# Nanobody design against a clostridial TfoX/Sxy family protein

The target is a TfoX/Sxy family protein from Clostridia, possibly just one domain of it.

Target sequence: MGELQRLPNIGKELERQLYEVGITSPEELRRIGSRDAWLRIFAQDPSAGLAKLLALQGAIAGVNRNDLSETTKTNLQTFCSQYKPKRR

Starting nanobody, numbered sequentially along its chain: QVQLVESGGGLVQAGGSLRLSCAASGFLSSDDSWHWYRQAPGKEREWVAAIQGKGGRTHYADSVKGRFTISRDNAKNTVYLQMNSLKPEDTAVYYCNVLNLSSLYKVLGYWGQGTQVTVSS

The predicted pose of the binder on its target:
Amino acid sequence: MGELQRLPNIGKELERQLYEVGITSPEELRRIGSRDAWLRIFAQDPSAGLAKLLALQGAIAGVNRNDLSETTKTNLQTFCSQYKPKRR
Amino acid sequence: QVQLVESGGGLVQAGGSLRLSCAASGFLSSDDSWHWYRQAPGKEREWVAAIQGKGGRTHYADSVKGRFTISRDNAKNTVYLQMNSLKPEDTAVYYCNVLNLSSLYKVLGYWGQGTQVTVSS
């Protein structure tokens, strides 16, 4: 059990990926932000997709990723599509 | 500043081969991740292949596995995409992308201008 897994949406595998890219605490994840954290994971694992990006944003916001606002989801989809168009 | 220049595109018959190059100026980092994307007319851009900076681990989209090979020449600051057994559906503009991971909290992405690949049947 790690400190990151206490955040919503973060399970064992996502925590491992965050550790591998040097993100080891909720404070670091909040500071870096969902977009840059996602890019670091994507650079190591190109299968990372929109669901993971939404999970990271939900973790930062303290909510289930399904409860993110439609504006937030749309903005993150647009960001993600630059690197990972529409498929997960 | 980093500039990426793709080359090696062209017209080739189905079943043929091409080798694309992506040469970078302005940086060298063992951590940078290099990617190839492609975009056919009227279609969304598609991720094709990646090579990680450390370890040289490679990744491929299912549609190109076994036919395409990504490789890196650090001495030349260049990444290659060897494309074999080409099909008409591989027709696209191919783009090189680099994710610079050396910044402390910010990932910097750079894109080339693209090179056209046309595969005739």

All structures and binding outcomes here are computed predictions, not experimental measurements.

## L104Q and V107D

In the binder's CDR3, Leu104 grazes target Arg40, while Val107 packs against target Leu39 and Arg40 and hydrogen-bonds through its backbone to Asp36. What happens when both turn polar?

The candidate is a poorer predicted binder and has no reliable pose. A charge beside target Leu39 may be unwelcome, though either replacement could be responsible.

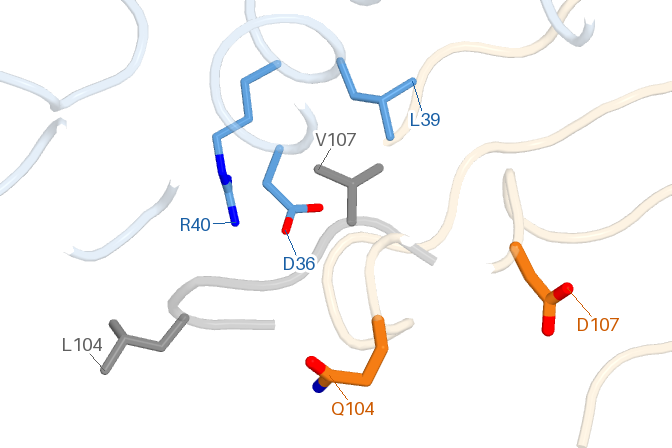
V107D and L104Q on the earlier pose near target Asp36, Leu39 and Arg40, with old side chains gray, new ones orange and target residues blue. In every panel, a dashed line is a polar contact in that particular model; the text follows the consensus of the predictions, so the two can differ.

## L104H and V107P

Do histidine and proline suit the same two sites, beside target Arg40 and Leu39?

The modelled interaction gets weaker, and the pose is again uncertain. Proline lacks the backbone NH that probably bonds to target Asp36, but histidine may also contribute.

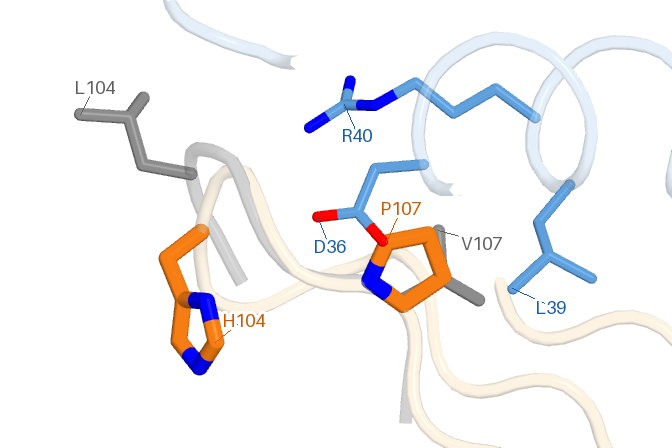
V107P and L104H near target Asp36, Leu39 and Arg40.

## L104R

What if only Leu104, with its light touch on target Arg40, becomes arginine?

This replacement is predicted to boost binding and enters the working design, the best so far. Arg104 makes a backbone hydrogen bond to target Arg40, so the new side chain may help by repositioning the loop.

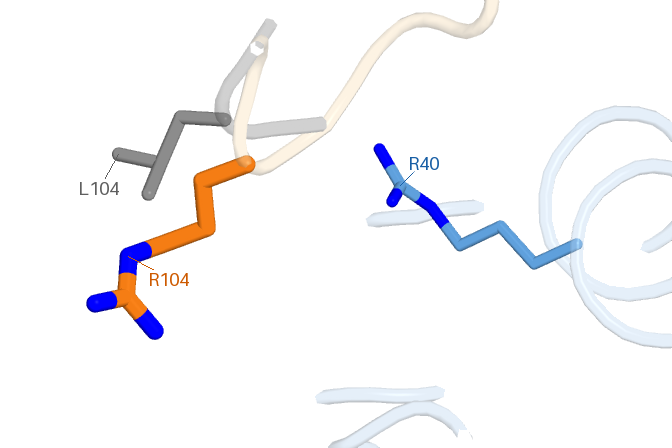
L104R beside target Arg40.

## Q52N and S103R

Gln52 in CDR2 rests on target Gln44, and the backbone of Ser103 in CDR3 bonds to target Arg40. How does shortening one and lengthening the other play out?

The modelled interaction gets stronger, and both replacements stay. Asn52 only brushes target Ala43 and Gln44, Arg103 keeps the backbone bond, and binder Tyr105 gains a hydrogen bond to target Arg31. CDR3 may sit better, but the credit cannot be divided.

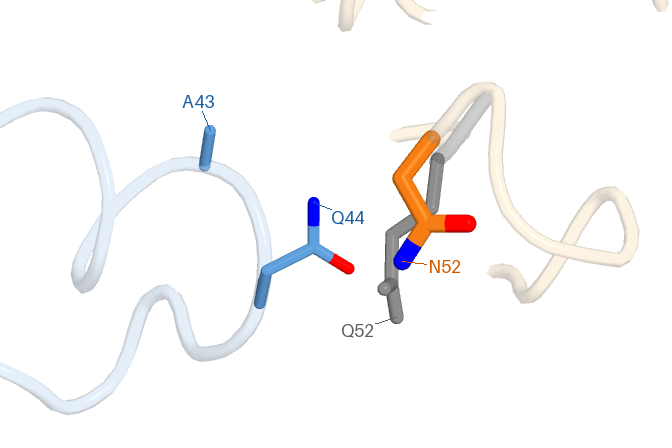
Q52N beside target Ala43 and Gln44.

## V107T and G109F

Val107 lies against target Leu39 and Arg40, and Gly109, also in CDR3, skims target Tyr83. Can they take a hydroxyl and a ring, respectively?

Predicted binding drops sharply, with no dependable pose. Threonine resembles valine in shape but brings polarity to a greasy contact, and phenylalanine may crowd target Tyr83.

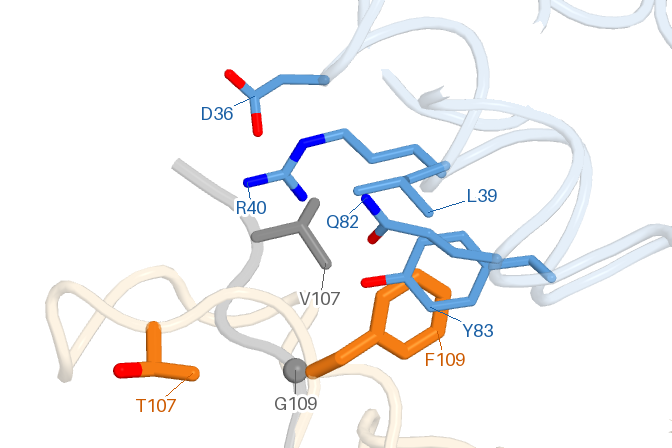
V107T and G109F on the earlier pose near target Leu39, Arg40 and Tyr83.

## N97R and L99V

At the start of CDR3, Asn97 lightly touches target Tyr83, while Leu99 nestles among target Leu39, Phe42, Ala43 and Tyr83. What do arginine and valine do here?

They make a much poorer predicted binder that finds no convincing pose. Valine may fit this hydrophobic patch less well than leucine, or arginine may be too bulky.

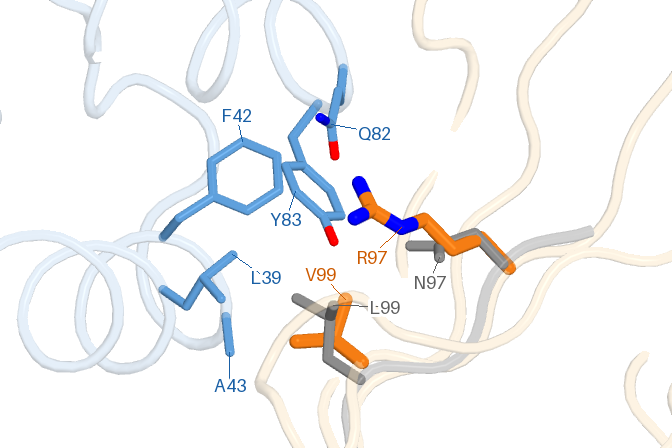
L99V and N97R on the earlier pose near target Leu39, Phe42, Ala43 and Tyr83.

## Y105D

Tyr105 in CDR3 hydrogen-bonds to target Arg31 and packs against Arg31 and Ile32. How does aspartate compare?

Predicted binding is essentially unchanged, and the working design keeps tyrosine. Asp105 merely grazes target Asp36 and Arg40, suggesting that the ring's contacts are dispensable.

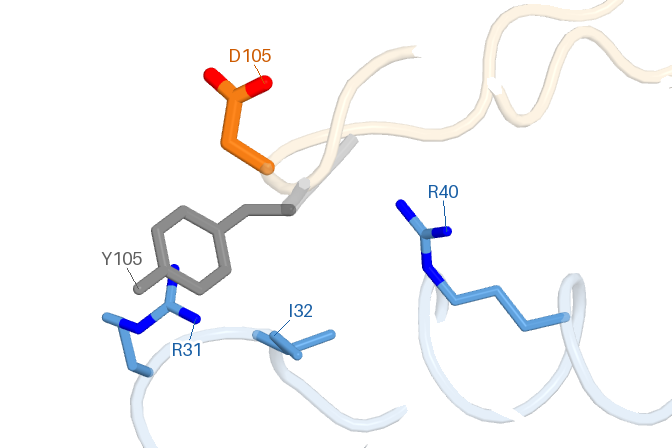
Y105D near target Arg31, Ile32 and Arg40.

## L99R, R104H, Y105W and V107T

Leu99 and Val107 both touch target Leu39, and Tyr105 lies on target Arg31 and Ile32. Arg104 now forms a salt bridge with target Glu28 besides its backbone bond. What follows from replacing all four?

The modelled interaction gets far weaker, and no pose is trustworthy. Plausible causes include placing a charge in the hydrophobic patch and removing the charge that pairs with target Glu28.

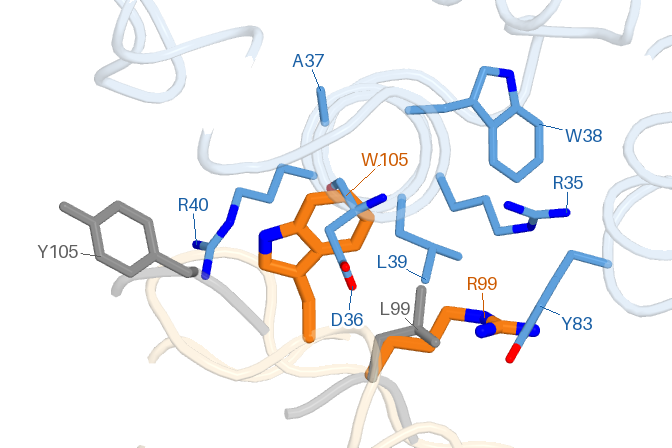
Y105W and L99R on the earlier pose near target Asp36, Leu39, Arg40 and Tyr83.

## A50N and L99D

Ala50 in CDR2 just reaches target Pro46, and Leu99 occupies the patch around target Phe42. How do polar side chains fare?

They are predicted to diminish binding greatly, leaving the pose unresolved. Burying aspartate among nonpolar groups is probably costly, although asparagine's share is unknown.

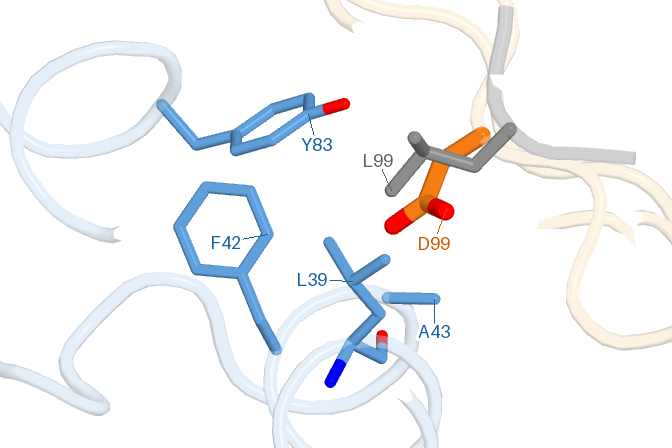
L99D on the earlier pose near target Leu39, Phe42, Ala43 and Tyr83.

## K54G and L101F

Lys54 in CDR2 has no lasting target contact, and Leu101 in CDR3 packs on target Ala43. What comes of glycine and phenylalanine?

The candidate is a far poorer predicted binder. Yet Phe101 packs against both Arg40 and Ala43 of the target, and Gly54 still makes no steady contact. The contacts do not explain the loss.

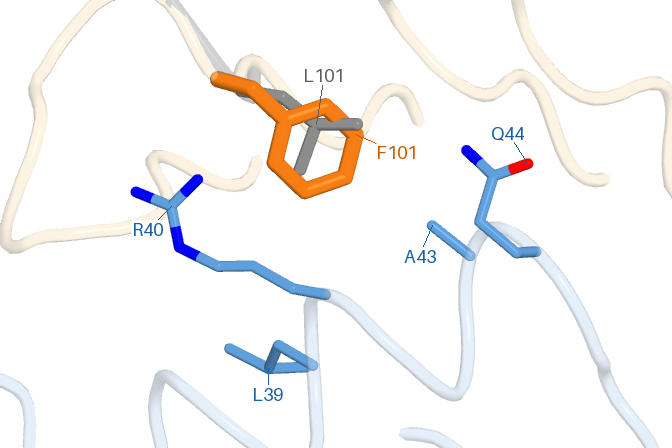
L101F near target Leu39, Arg40, Ala43 and Gln44.

## H59R

His59 in CDR2 leans on target Pro46, next to Asp45. What does arginine do there?

It is predicted to diminish binding steeply, even though Arg59 keeps the proline contact and adds a salt bridge to target Asp45. These contacts leave the result unexplained, and show that a new ion pair is no guarantee of improvement.

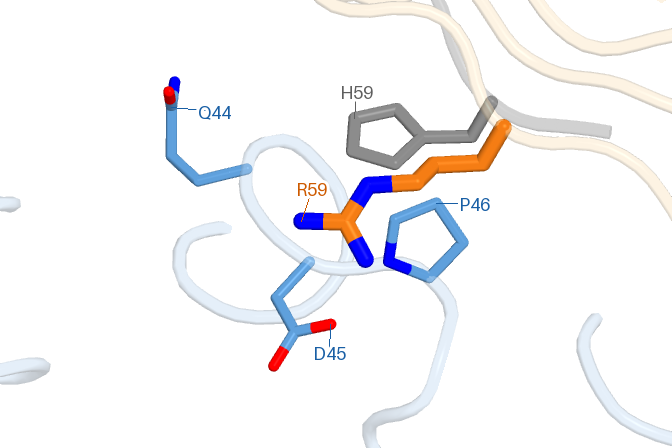
H59R beside target Gln44, Asp45 and Pro46.

## L28T, D32A, G55N and G109D

Leu28 and Asp32 in CDR1 and Gly55 in CDR2 make no steady target contact, while Gly109 skims target Tyr83. What is their combined replacement worth?

The candidate is a better predicted binder and becomes the working design. Asp109 packs on target Tyr83 and hydrogen-bonds to it, Asn55 brushes target Gln44, and the CDR1 pair stays uninvolved. Binder Leu101 gains packing on target Arg40, but Leu99 loses target Phe42 and Tyr83, and Val107 loses its bond to target Asp36. Asp109 is a plausible contributor, though it is not tested alone.

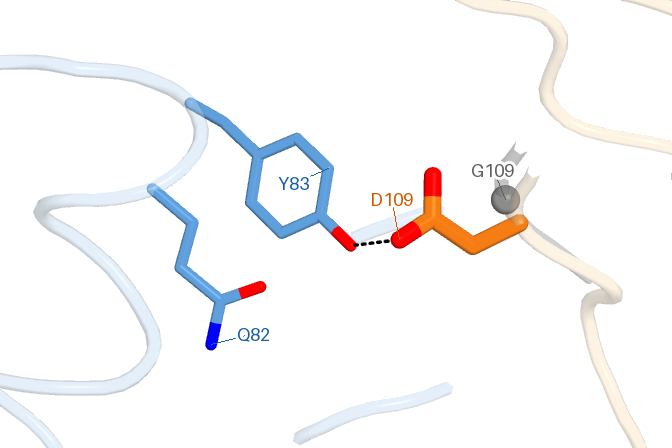
G109D beside target Gln82 and Tyr83.

## Y105D and D109I

Tyr105 packs on target Arg31 and Ile32, and Asp109 bonds to target Tyr83. What if the first turns acidic and the second hydrophobic?

The modelled interaction holds about level, so neither replacement is kept. Asp105 makes only glancing contacts, while Ile109 packs on target Leu39 and Tyr83. Binder Val107 regains its backbone bond to target Asp36 as Arg104 loses its own to target Arg40. Packing at 109 may substitute for hydrogen bonding.

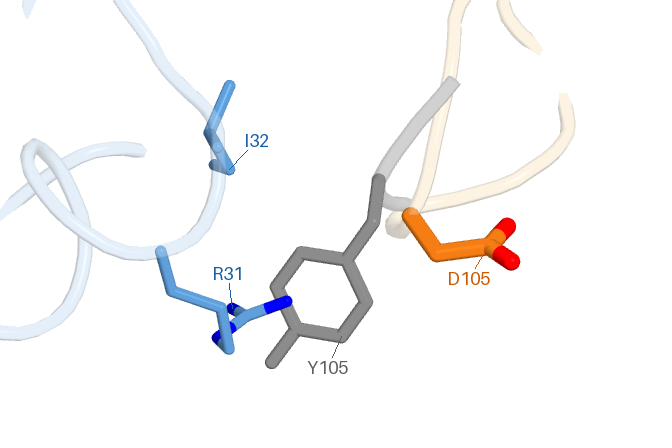
Y105D near target Arg31 and Ile32.

## N52S and L99F

Asn52 grazes target Ala43 and Gln44, and Leu99 now packs on target Leu39. How do serine and phenylalanine perform?

The modelled interaction gets much weaker, and the pose shifts. Phe99 meets target Phe42, Ala43 and Tyr83, while Ser52 bonds to the backbone of target Gln44 and touches Pro46. In the framework, Tyr37 loses its packing on target Tyr83 and Arg45 its bond to target Gln82. The ring may fit only by displacing the binder, though serine could also play a part.

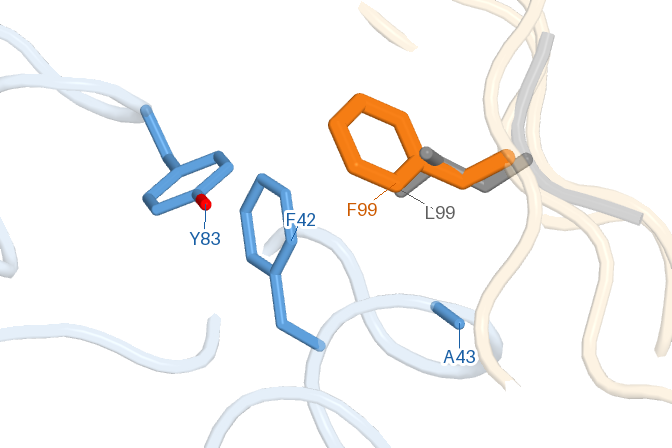
L99F near target Phe42, Ala43 and Tyr83, with the old binder laid onto the new pose.

## S33N, L99V, R103G and Y105W

Ser33 in CDR1 touches target Ala43, Leu99 touches target Leu39, Arg103 bonds to target Arg40, and Tyr105 covers target Arg31 and Ile32. What happens when all four change?

Predicted binding falls a long way, and the model settles on no clear pose. Losing leucine at 99 is again a suspect, and glycine at 103 may loosen the loop.

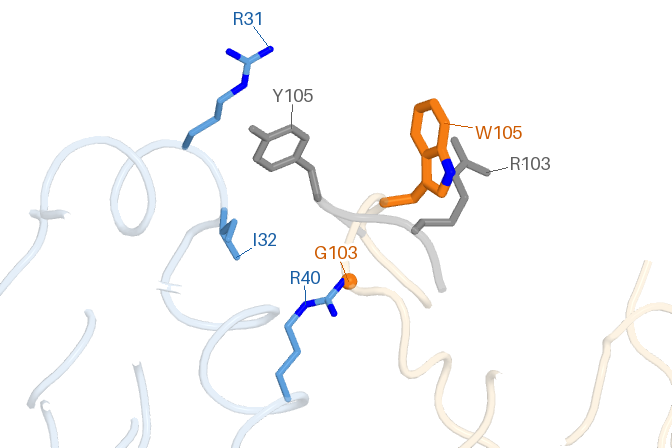
Y105W and R103G on the earlier pose near target Arg31, Ile32 and Arg40.

## G53I and L101F

Gly53 in CDR2 has no steady target contact. Leu101 packs on target Arg40 and Ala43, with a backbone bond to Arg40. What do two larger side chains bring?

They are predicted to boost binding, and both are carried forward. Phe101 keeps the packing without the bond, and Ile53 remains uninvolved. Binder Arg57 gains a salt bridge to target Glu20 and Val107 recovers its bond to target Asp36, while Ser33 loses its packing on target Ala43. Given the earlier result with K54G, the value of L101F seems to depend on context, perhaps on the shape of CDR2.

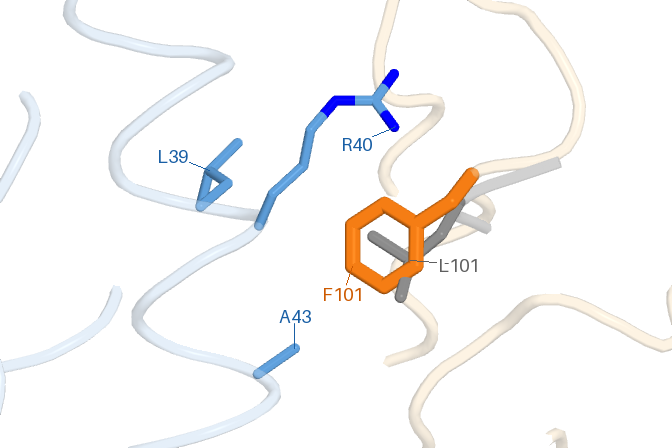
L101F near target Leu39, Arg40 and Ala43.

## S33R and H35S

In CDR1, Ser33 now only grazes target Ala43, and His35 packs on target Phe42. What does moving the bulk from 35 to 33 do?

The result is a much poorer predicted binder. Arg33 reaches target Phe42 and Ala43, but Ser35 makes no steady contact, and binder Arg57 loses its bridge to target Glu20. Arginine may be an inadequate substitute for the histidine ring against Phe42.

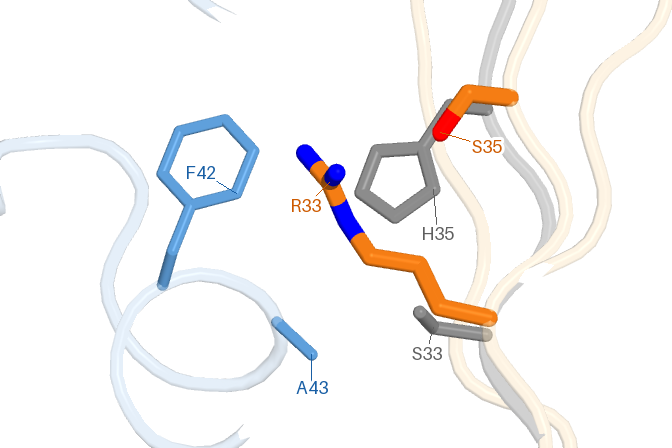
S33R and H35S beside target Phe42 and Ala43.

## What the predictions favor

The best design carries L28T, D32A, Q52N, G53I, G55N, L101F, S103R, L104R and G109D. It is a far better predicted binder than the start, with a confidently modelled interface.

Final sequence: QVQLVESGGGLVQAGGSLRLSCAASGFTSSDASWHWYRQAPGKEREWVAAINIKNGRTHYADSVKGRFTISRDNAKNTVYLQMNSLKPEDTAVYYCNVLNFSRRYKVLDYWGQGTQVTVSS

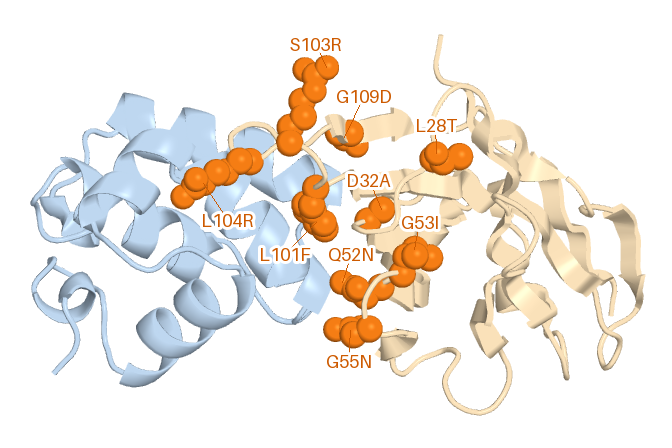
The final complex, with the target pale blue, the binder pale orange and side chains that differ from the start as orange spheres.

The predictions favor hydrophobic CDR3 residues against the target helix spanning Asp36 to Ala43: leucine at 99, valine at 107 and, in this setting, phenylalanine at 101. The backbones of binder positions 103, 104 and 107 hydrogen-bond to that helix, while Arg104 and Arg57 pair with target Glu28 and Glu20.

Around this core, binder His35 covers target Phe42, Trp47 and His59 meet target Pro46, and Asn55 bonds to target Gln44. Binder Tyr37, Asp109 and Trp111 surround target Tyr83, and Arg45 bonds to the backbone of target Gln82. Position 105 tolerates tyrosine or aspartate, and 109 appears to accept isoleucine.

The predictions argue against arginine at 59, the S33R and H35S pair, and replacing Leu99 or Val107. Every candidate that alters either of those last two fares worse, although each carries other replacements too.